Researcher: The target is tRNA pseudouridine synthase A from Verrucomicrobiota.

Target sequence: MWRRLKLTVAYDGAPFAGWQSQSHHNTVQDHLERVFERVTGGVVRVHGAGRTDAGVHALAQCAHVDVLKLLPAERWIKTLNALLPVTVRVLRCRYVSKDFHACFSAKGKIYRYRIWAAPVLPPFEYRRAWHVAQPLDLKILKSAAKHFVGTHDFEAFAANRGKSASRTGSSRGEPEQSTVRTINSVRVRQKGPCVIMEFDGEGFLYKMVRLMAGALVKCGLGKMRVGEITSRLHSGKIGSARFTAPPEGLYLVRVRY

Starting minibinder: MGYDDDQLNEEEGEHALSVAKELLREGNTKSAKKLLYQMKKHVKQNAPKKARKEFLKKIDALL

Modeller: All structures and binding effects discussed here are computed predictions, not measurements.

Researcher: What does S31E/Q38Y do, in the binder's second helix?

Modeller: It ranks far worse than the starting design, which remains the baseline. Binder Ser31 hydrogen-bonds to target Asp99, whereas Glu31 only grazes it and may be repelled by its negative charge. Binder Tyr38 still rests against target Phe104 and Ser105, but lacks the hydrogen bond that Gln38 makes to that serine. Either loss could matter.

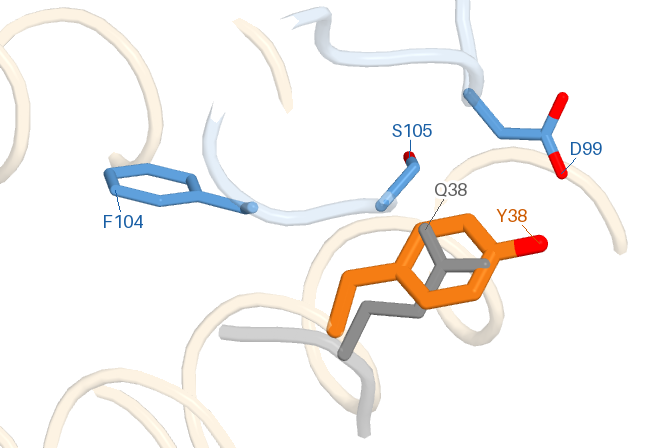
Q38Y beside target Asp99, Phe104 and Ser105, with the old side chain gray, the new one orange and target residues blue. In every panel, a dashed line is a polar contact in that particular model; the description keeps to bonds found in a majority of the models.

Researcher: What about L35R/P48N?

Modeller: This mutant also ranks far worse. Leu35, in the binder's second helix, lies against target Asp99. Arginine there reaches target His101 and hydrogen-bonds to the Lys98 backbone, but brings its positive charge near target Arg4, a plausible penalty. Binder Ser31 also loses its hydrogen bond to target Asp99. Closer contact between binder loop residue Asn48 and target Glu176 does not compensate.

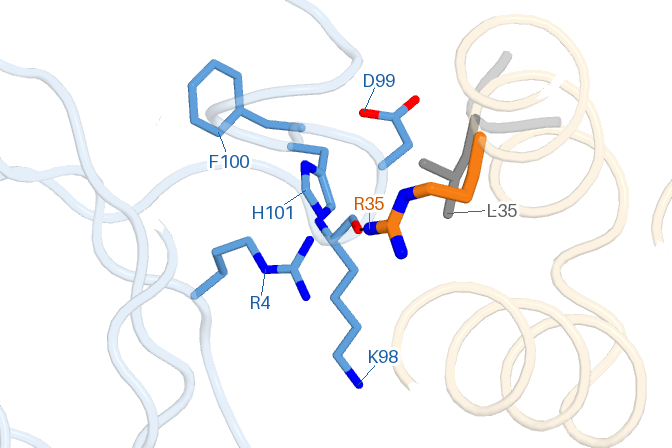
L35R among target Arg4, Lys98, Asp99 and His101.

Researcher: How does Y3W/E22Y compare?

Modeller: It ranks about the same, so neither substitution is kept. In the binder's opening loop, Trp3 preserves the tyrosine's contact with target Arg51 and adds Gln20. In the first helix, Tyr22 lies against target Trp2 and Lys98, giving up the glutamate's hydrogen bond to the former and salt bridge to the latter. The bridge from binder Asp6 to target Arg181 goes too. Added packing may offset the polar losses.

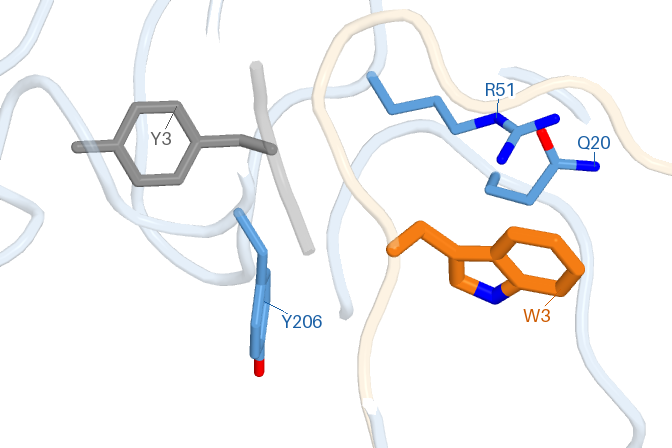
Y3W near target Gln20, Arg51 and Tyr206, with the old binder overlaid on the new pose.

Researcher: And Q7Y/N9A, both in that opening loop?

Modeller: The ranking is essentially unchanged, and the baseline stays. Binder Gln7 touches target Gln177 and makes a backbone hydrogen bond to Arg51, while Tyr7 only brushes target Arg51 and Arg161. Binder Asn9 has little contact to lose. A new contact between binder Tyr3 and target Tyr206 may balance the exchange.

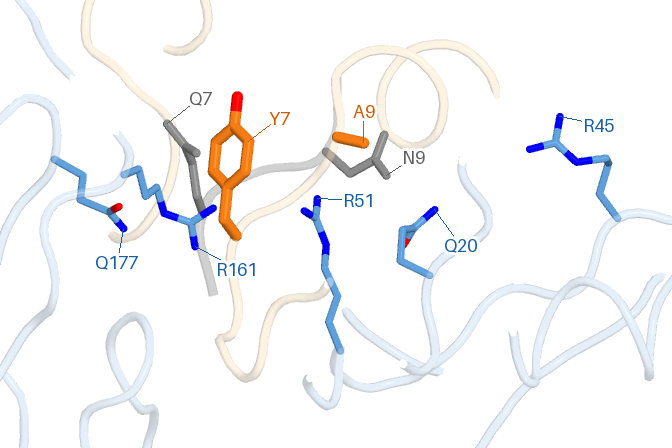
Q7Y/N9A with target Gln20, Arg51, Arg161 and Gln177.

Researcher: What happens with A16L/L23V in the first helix?

Modeller: It ranks far worse. In the baseline, binder Ala16 sits against target Phe104 and binder Leu23 against target Lys98. The mutant cannot be placed reliably on the target, so it offers no contacts to interpret. Crowding by the larger Leu16 is one possibility, but shortening residue 23 could also contribute.

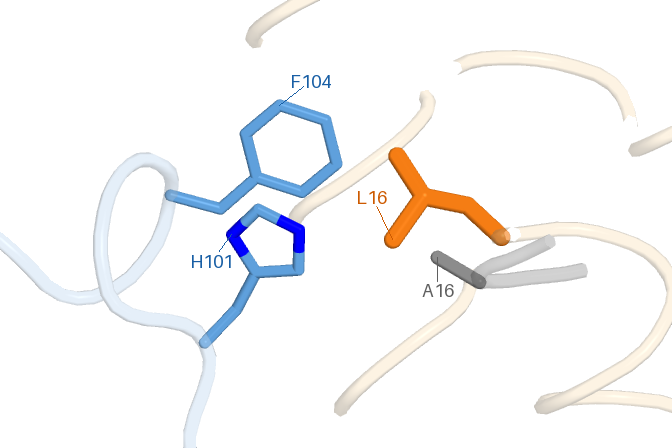
A16L beside target His101 and Phe104.

Researcher: How does Y3R/E22L fare?

Modeller: Worse than the baseline. Binder Arg3 touches target Arg51 as the tyrosine does, but now two positive charges are close together. Binder Leu22 keeps contact with target Trp2, yet cannot supply the glutamate's hydrogen bond to it or the salt bridge to target Lys98. Both substitutions plausibly make a poorer match for basic parts of the target.

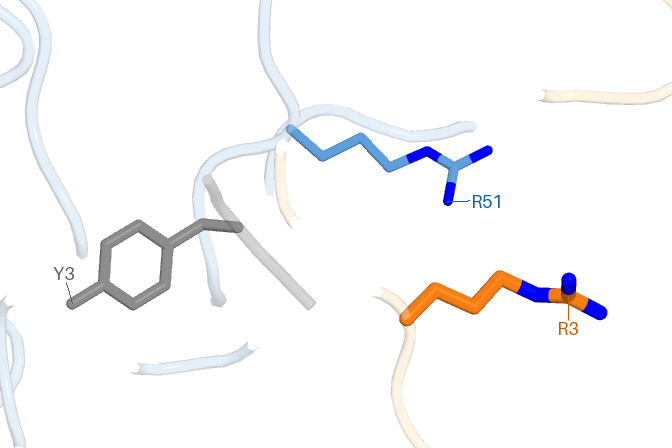
Y3R next to target Arg51, with the old binder overlaid on the new pose.

Researcher: What about A16Q/M39V, one substitution in each of the first two helices?

Modeller: That pair ranks worse. Both positions touch target Phe104 before and after, and binder Gln16 also reaches target His101. New polar contacts appear elsewhere, including a salt bridge from binder Asp6 to target Lys109. The contacts therefore do not explain the decline, though glutamine may be too bulky in alanine's place.

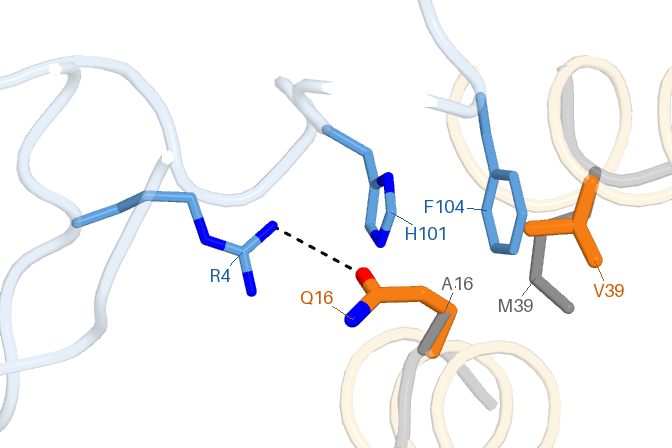
A16Q/M39V with target Arg4, His101 and Phe104.

Researcher: Where does E12L/Q38S land?

Modeller: It ranks worse. Glu12, in the binder's first helix, hydrogen-bonds to target His47. Leucine spreads across target His47, His101, Cys103 and Phe104, but its side chain cannot form that bond. Binder Ser38 keeps the contact with target Phe104 and loses glutamine's hydrogen bond to Ser105. Broader nonpolar contact seems not to replace these polar links.

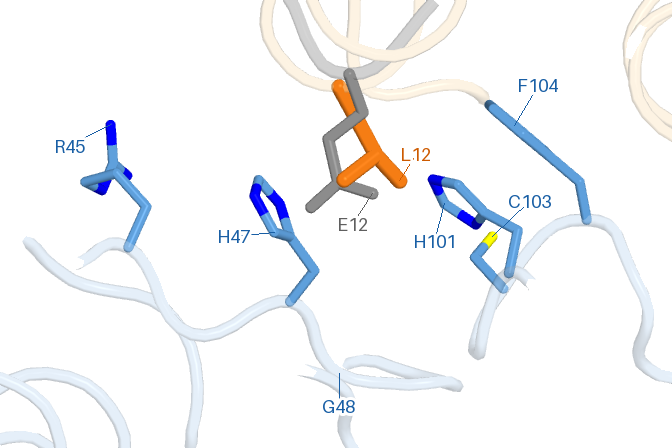
E12L among target His47, His101, Cys103 and Phe104.

Researcher: What does D5E/V19Q do?

Modeller: The mutant ranks far worse. Binder loop residue Asp5 hardly meets the target, and the longer Glu5 gains a hydrogen bond to target Tyr111. In the first helix, Gln19 trades valine's packing against target Trp2 for hydrogen bonds to target Arg4 and Asp66. Binder Glu22 loses hold of that tryptophan as well. Leaving its ring may outweigh the new bonds, although the substitutions' effects cannot be separated here.

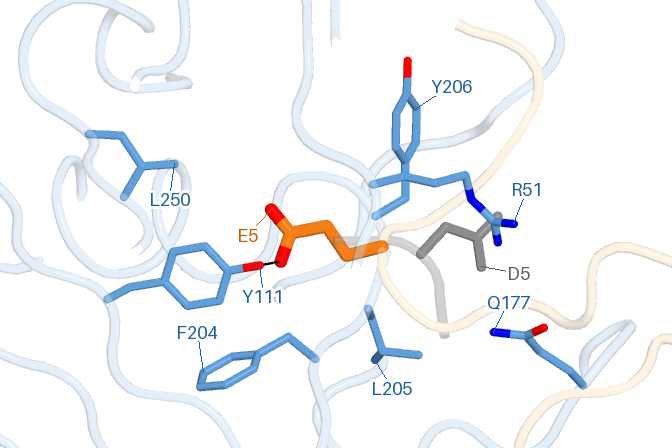
D5E near target Arg51, Tyr111, Phe204 and Tyr206.

Researcher: And D6A/L35R?

Modeller: Far worse than the baseline. Alanine removes the salt bridge between binder loop residue Asp6 and target Arg181. Binder Arg35 keeps leucine's contact with target Asp99 and hydrogen-bonds to the target backbone at Lys98 and Phe100, but again approaches Arg4. Both mutants carrying L35R share this like-charge pairing, which suggests repulsion, though neither tests it alone.

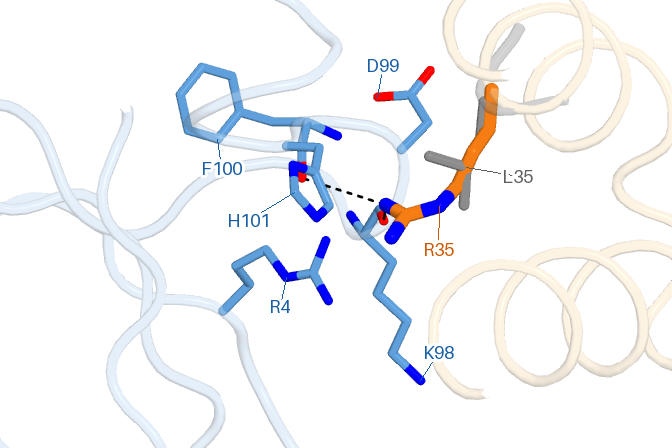
L35R with target Arg4, Lys98, Asp99, Phe100 and His101.

Researcher: How does G2E/E12T come out?

Modeller: It ranks far worse. Near the binder's tip, Glu2 adds a hydrogen bond to target Tyr206 and a salt bridge to Lys207, where glycine offers little. However, binder Thr12 touches target Phe104 instead of bonding to His47, and the salt bridges from binder Asp6 and Lys34 to target Arg181 and Asp99 disappear. As with E12L, losing the histidine bond is a possible cause.

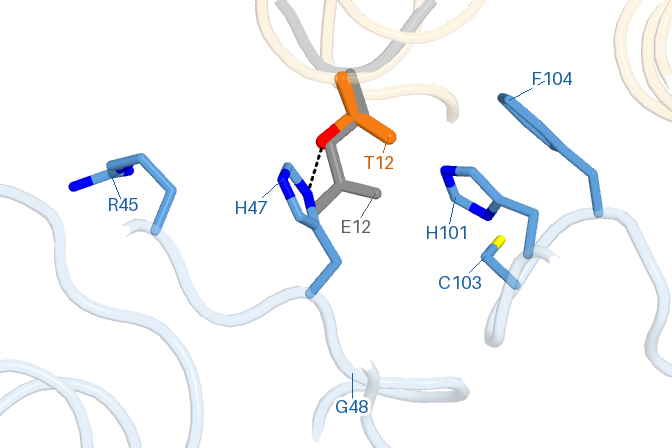
E12T beside target His47, His101 and Phe104.

Researcher: What is the result for A16K/A47G?

Modeller: A far worse ranking. No dependable bound arrangement emerges, so any explanation is tentative. In the baseline, binder loop residue Ala47 only skims target Glu176 and Gln177, while binder Ala16 sits directly against target Phe104. Leucine, glutamine and lysine at position 16 all appear in poorer mutants, consistent with a space suited to a small side chain.

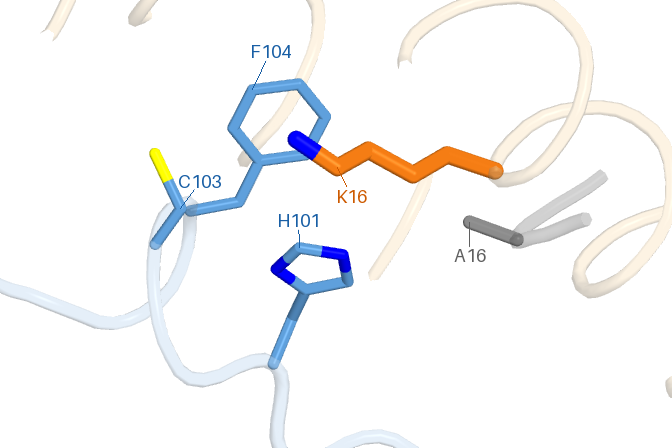
A16K near target His101, Cys103 and Phe104.

Researcher: What about Y3K/E12S?

Modeller: This too ranks far worse, and its placement is too uncertain to assign contacts. Binder Lys3 replaces an aromatic neighbour of target Arg51 with a positive charge, and binder Ser12 shortens the side chain that bonds to target His47. Either might contribute. The starting design is still the baseline.

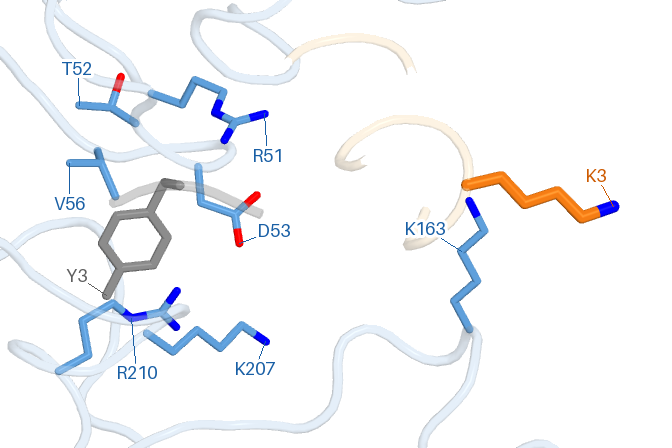
Y3K overlaid on the earlier design's pose, near target Arg51, Asp53, Lys207 and Arg210.

Researcher: How does D5E/K49R compare?

Modeller: It ranks better and becomes the baseline, carrying both substitutions forward. Where binder Asp5 makes only glancing contact, Glu5 forms a salt bridge with target Lys109 and a hydrogen bond to Tyr111, while its backbone pairs with those of target Arg51 and Phe204. The extra methylene plausibly gives the carboxylate the reach it needs. In the binder's third helix, Arg49 keeps lysine's backbone bond to target Glu176 and adds bonds to the Glu174 and Pro175 backbones. Neither substitution can take sole credit, but the result points toward V19Q as the liability in D5E/V19Q.

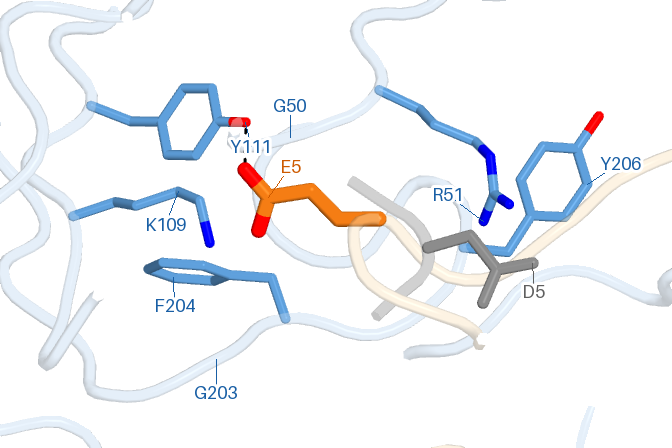
D5E among target Arg51, Lys109, Tyr111 and Phe204.

Researcher: On that baseline, what does M1Q/A47L do?

Modeller: It ranks worse and is dropped. Both binder loop positions have at most marginal contact before and after. The losses lie elsewhere: binder Glu5 gives up its backbone bonds to target Arg51 and Phe204, and binder Gln7 leaves target Gln177. An indirect disturbance of the opening loop may be responsible.

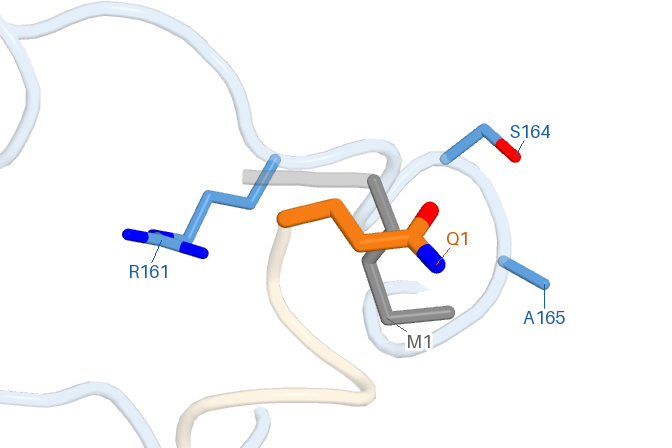
M1Q near target Arg161, Ser164 and Ala165.

Researcher: And L8F/M39A?

Modeller: This mutant ranks better, so both substitutions join the baseline. Binder position 8, in the opening loop, and position 39, in the second helix, contact target Phe104 before and after. Phenylalanine offers that ring an aromatic partner, and alanine may make room for it, though the pair is only assessed together. Shrinking residue 39 is no guarantee, as A16Q/M39V shows. Binder Asp6 also gains contact with target Gly203 and hydrogen bonds to the Phe204 backbone, suggesting a better-seated loop.

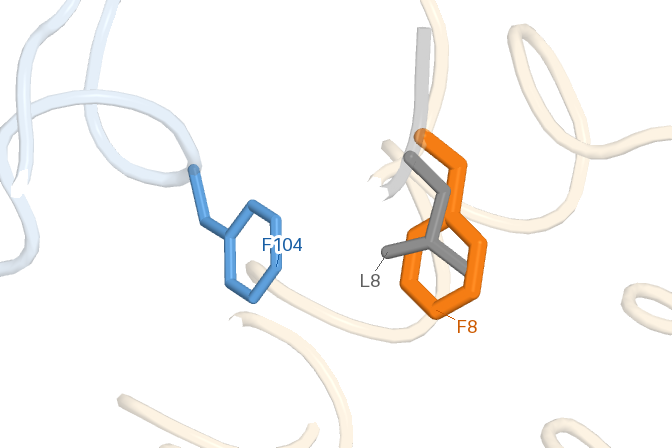
L8F beside target Phe104.

Researcher: What happens with E12S/H42Y?

Modeller: It ranks worse, leaving the baseline as it is. Binder Glu12 by now hydrogen-bonds to both target His47 and His101 and touches Phe104, whereas serine retains only the His47 bond. In the second helix, binder Tyr42 adds target Cys103 to histidine's contact with Phe104. The opening loop gains some contacts, but binder Glu5 lets go of target Phe204. Bonding to target His47 may thus be only part of what residue 12 contributes.

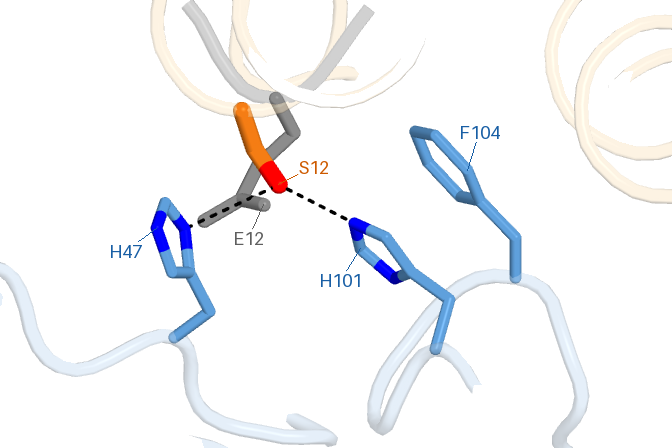
E12S with target His47, His101 and Phe104.

Researcher: Which design is best overall?

Modeller: The one carrying D5E/L8F/M39A/K49R. It ranks far better than the start, and its interface is predicted with confidence.

Final sequence: MGYDEDQFNEEEGEHALSVAKELLREGNTKSAKKLLYQAKKHVKQNAPRKARKEFLKKIDALL

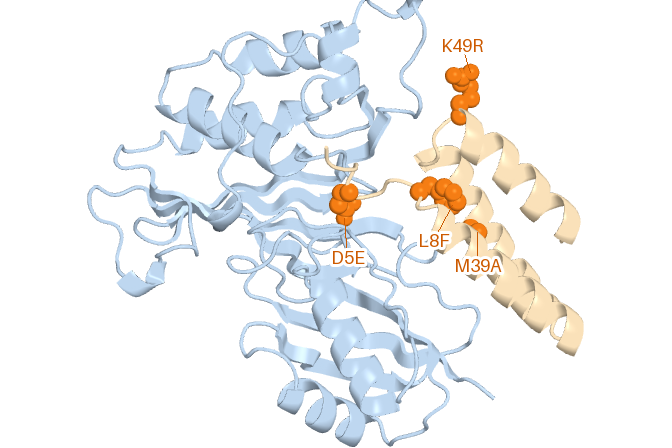
The final complex, with the target pale blue, the binder pale orange and the side chains of D5E/L8F/M39A/K49R as orange spheres.

Researcher: So what does this target want from a binder?

Modeller: The predictions favor an acidic opening loop that uses both side chains and backbone. Binder Glu5 reaches target Lys109 and Tyr111, binder Asp6 pairs with target Arg181, and the loop's backbone bonds to target Arg51 and Phe204. Farther along, binder Arg49 holds target Glu176 through a backbone bond and a salt bridge.

They also favor a close fit around target Phe104, made by the binder's aromatic Phe8, small Ala16 and Ala39, and Gln38 and His42. Around this cluster, polar groups of suitable length seem important: binder Glu12 for target His47 and His101, binder Gln38 for target Ser105, and binder Ser31 and Lys34 for target Asp99. Target Trp2 is covered by the binder's nonpolar Val19 and by Glu22.

Because the substitutions come in pairs, the cautions are inferences. The predictions disfavor positive charge at binder positions 3 and 35, near target Arg51 and Arg4, as well as bulk at 16, a longer acidic residue at 31 and replacement of the glutamate at 12. Aromatic residues appear tolerated at binder positions 3, 7 and 22, while new hydrogen bonds at 19 look like a poor trade for packing against target Trp2.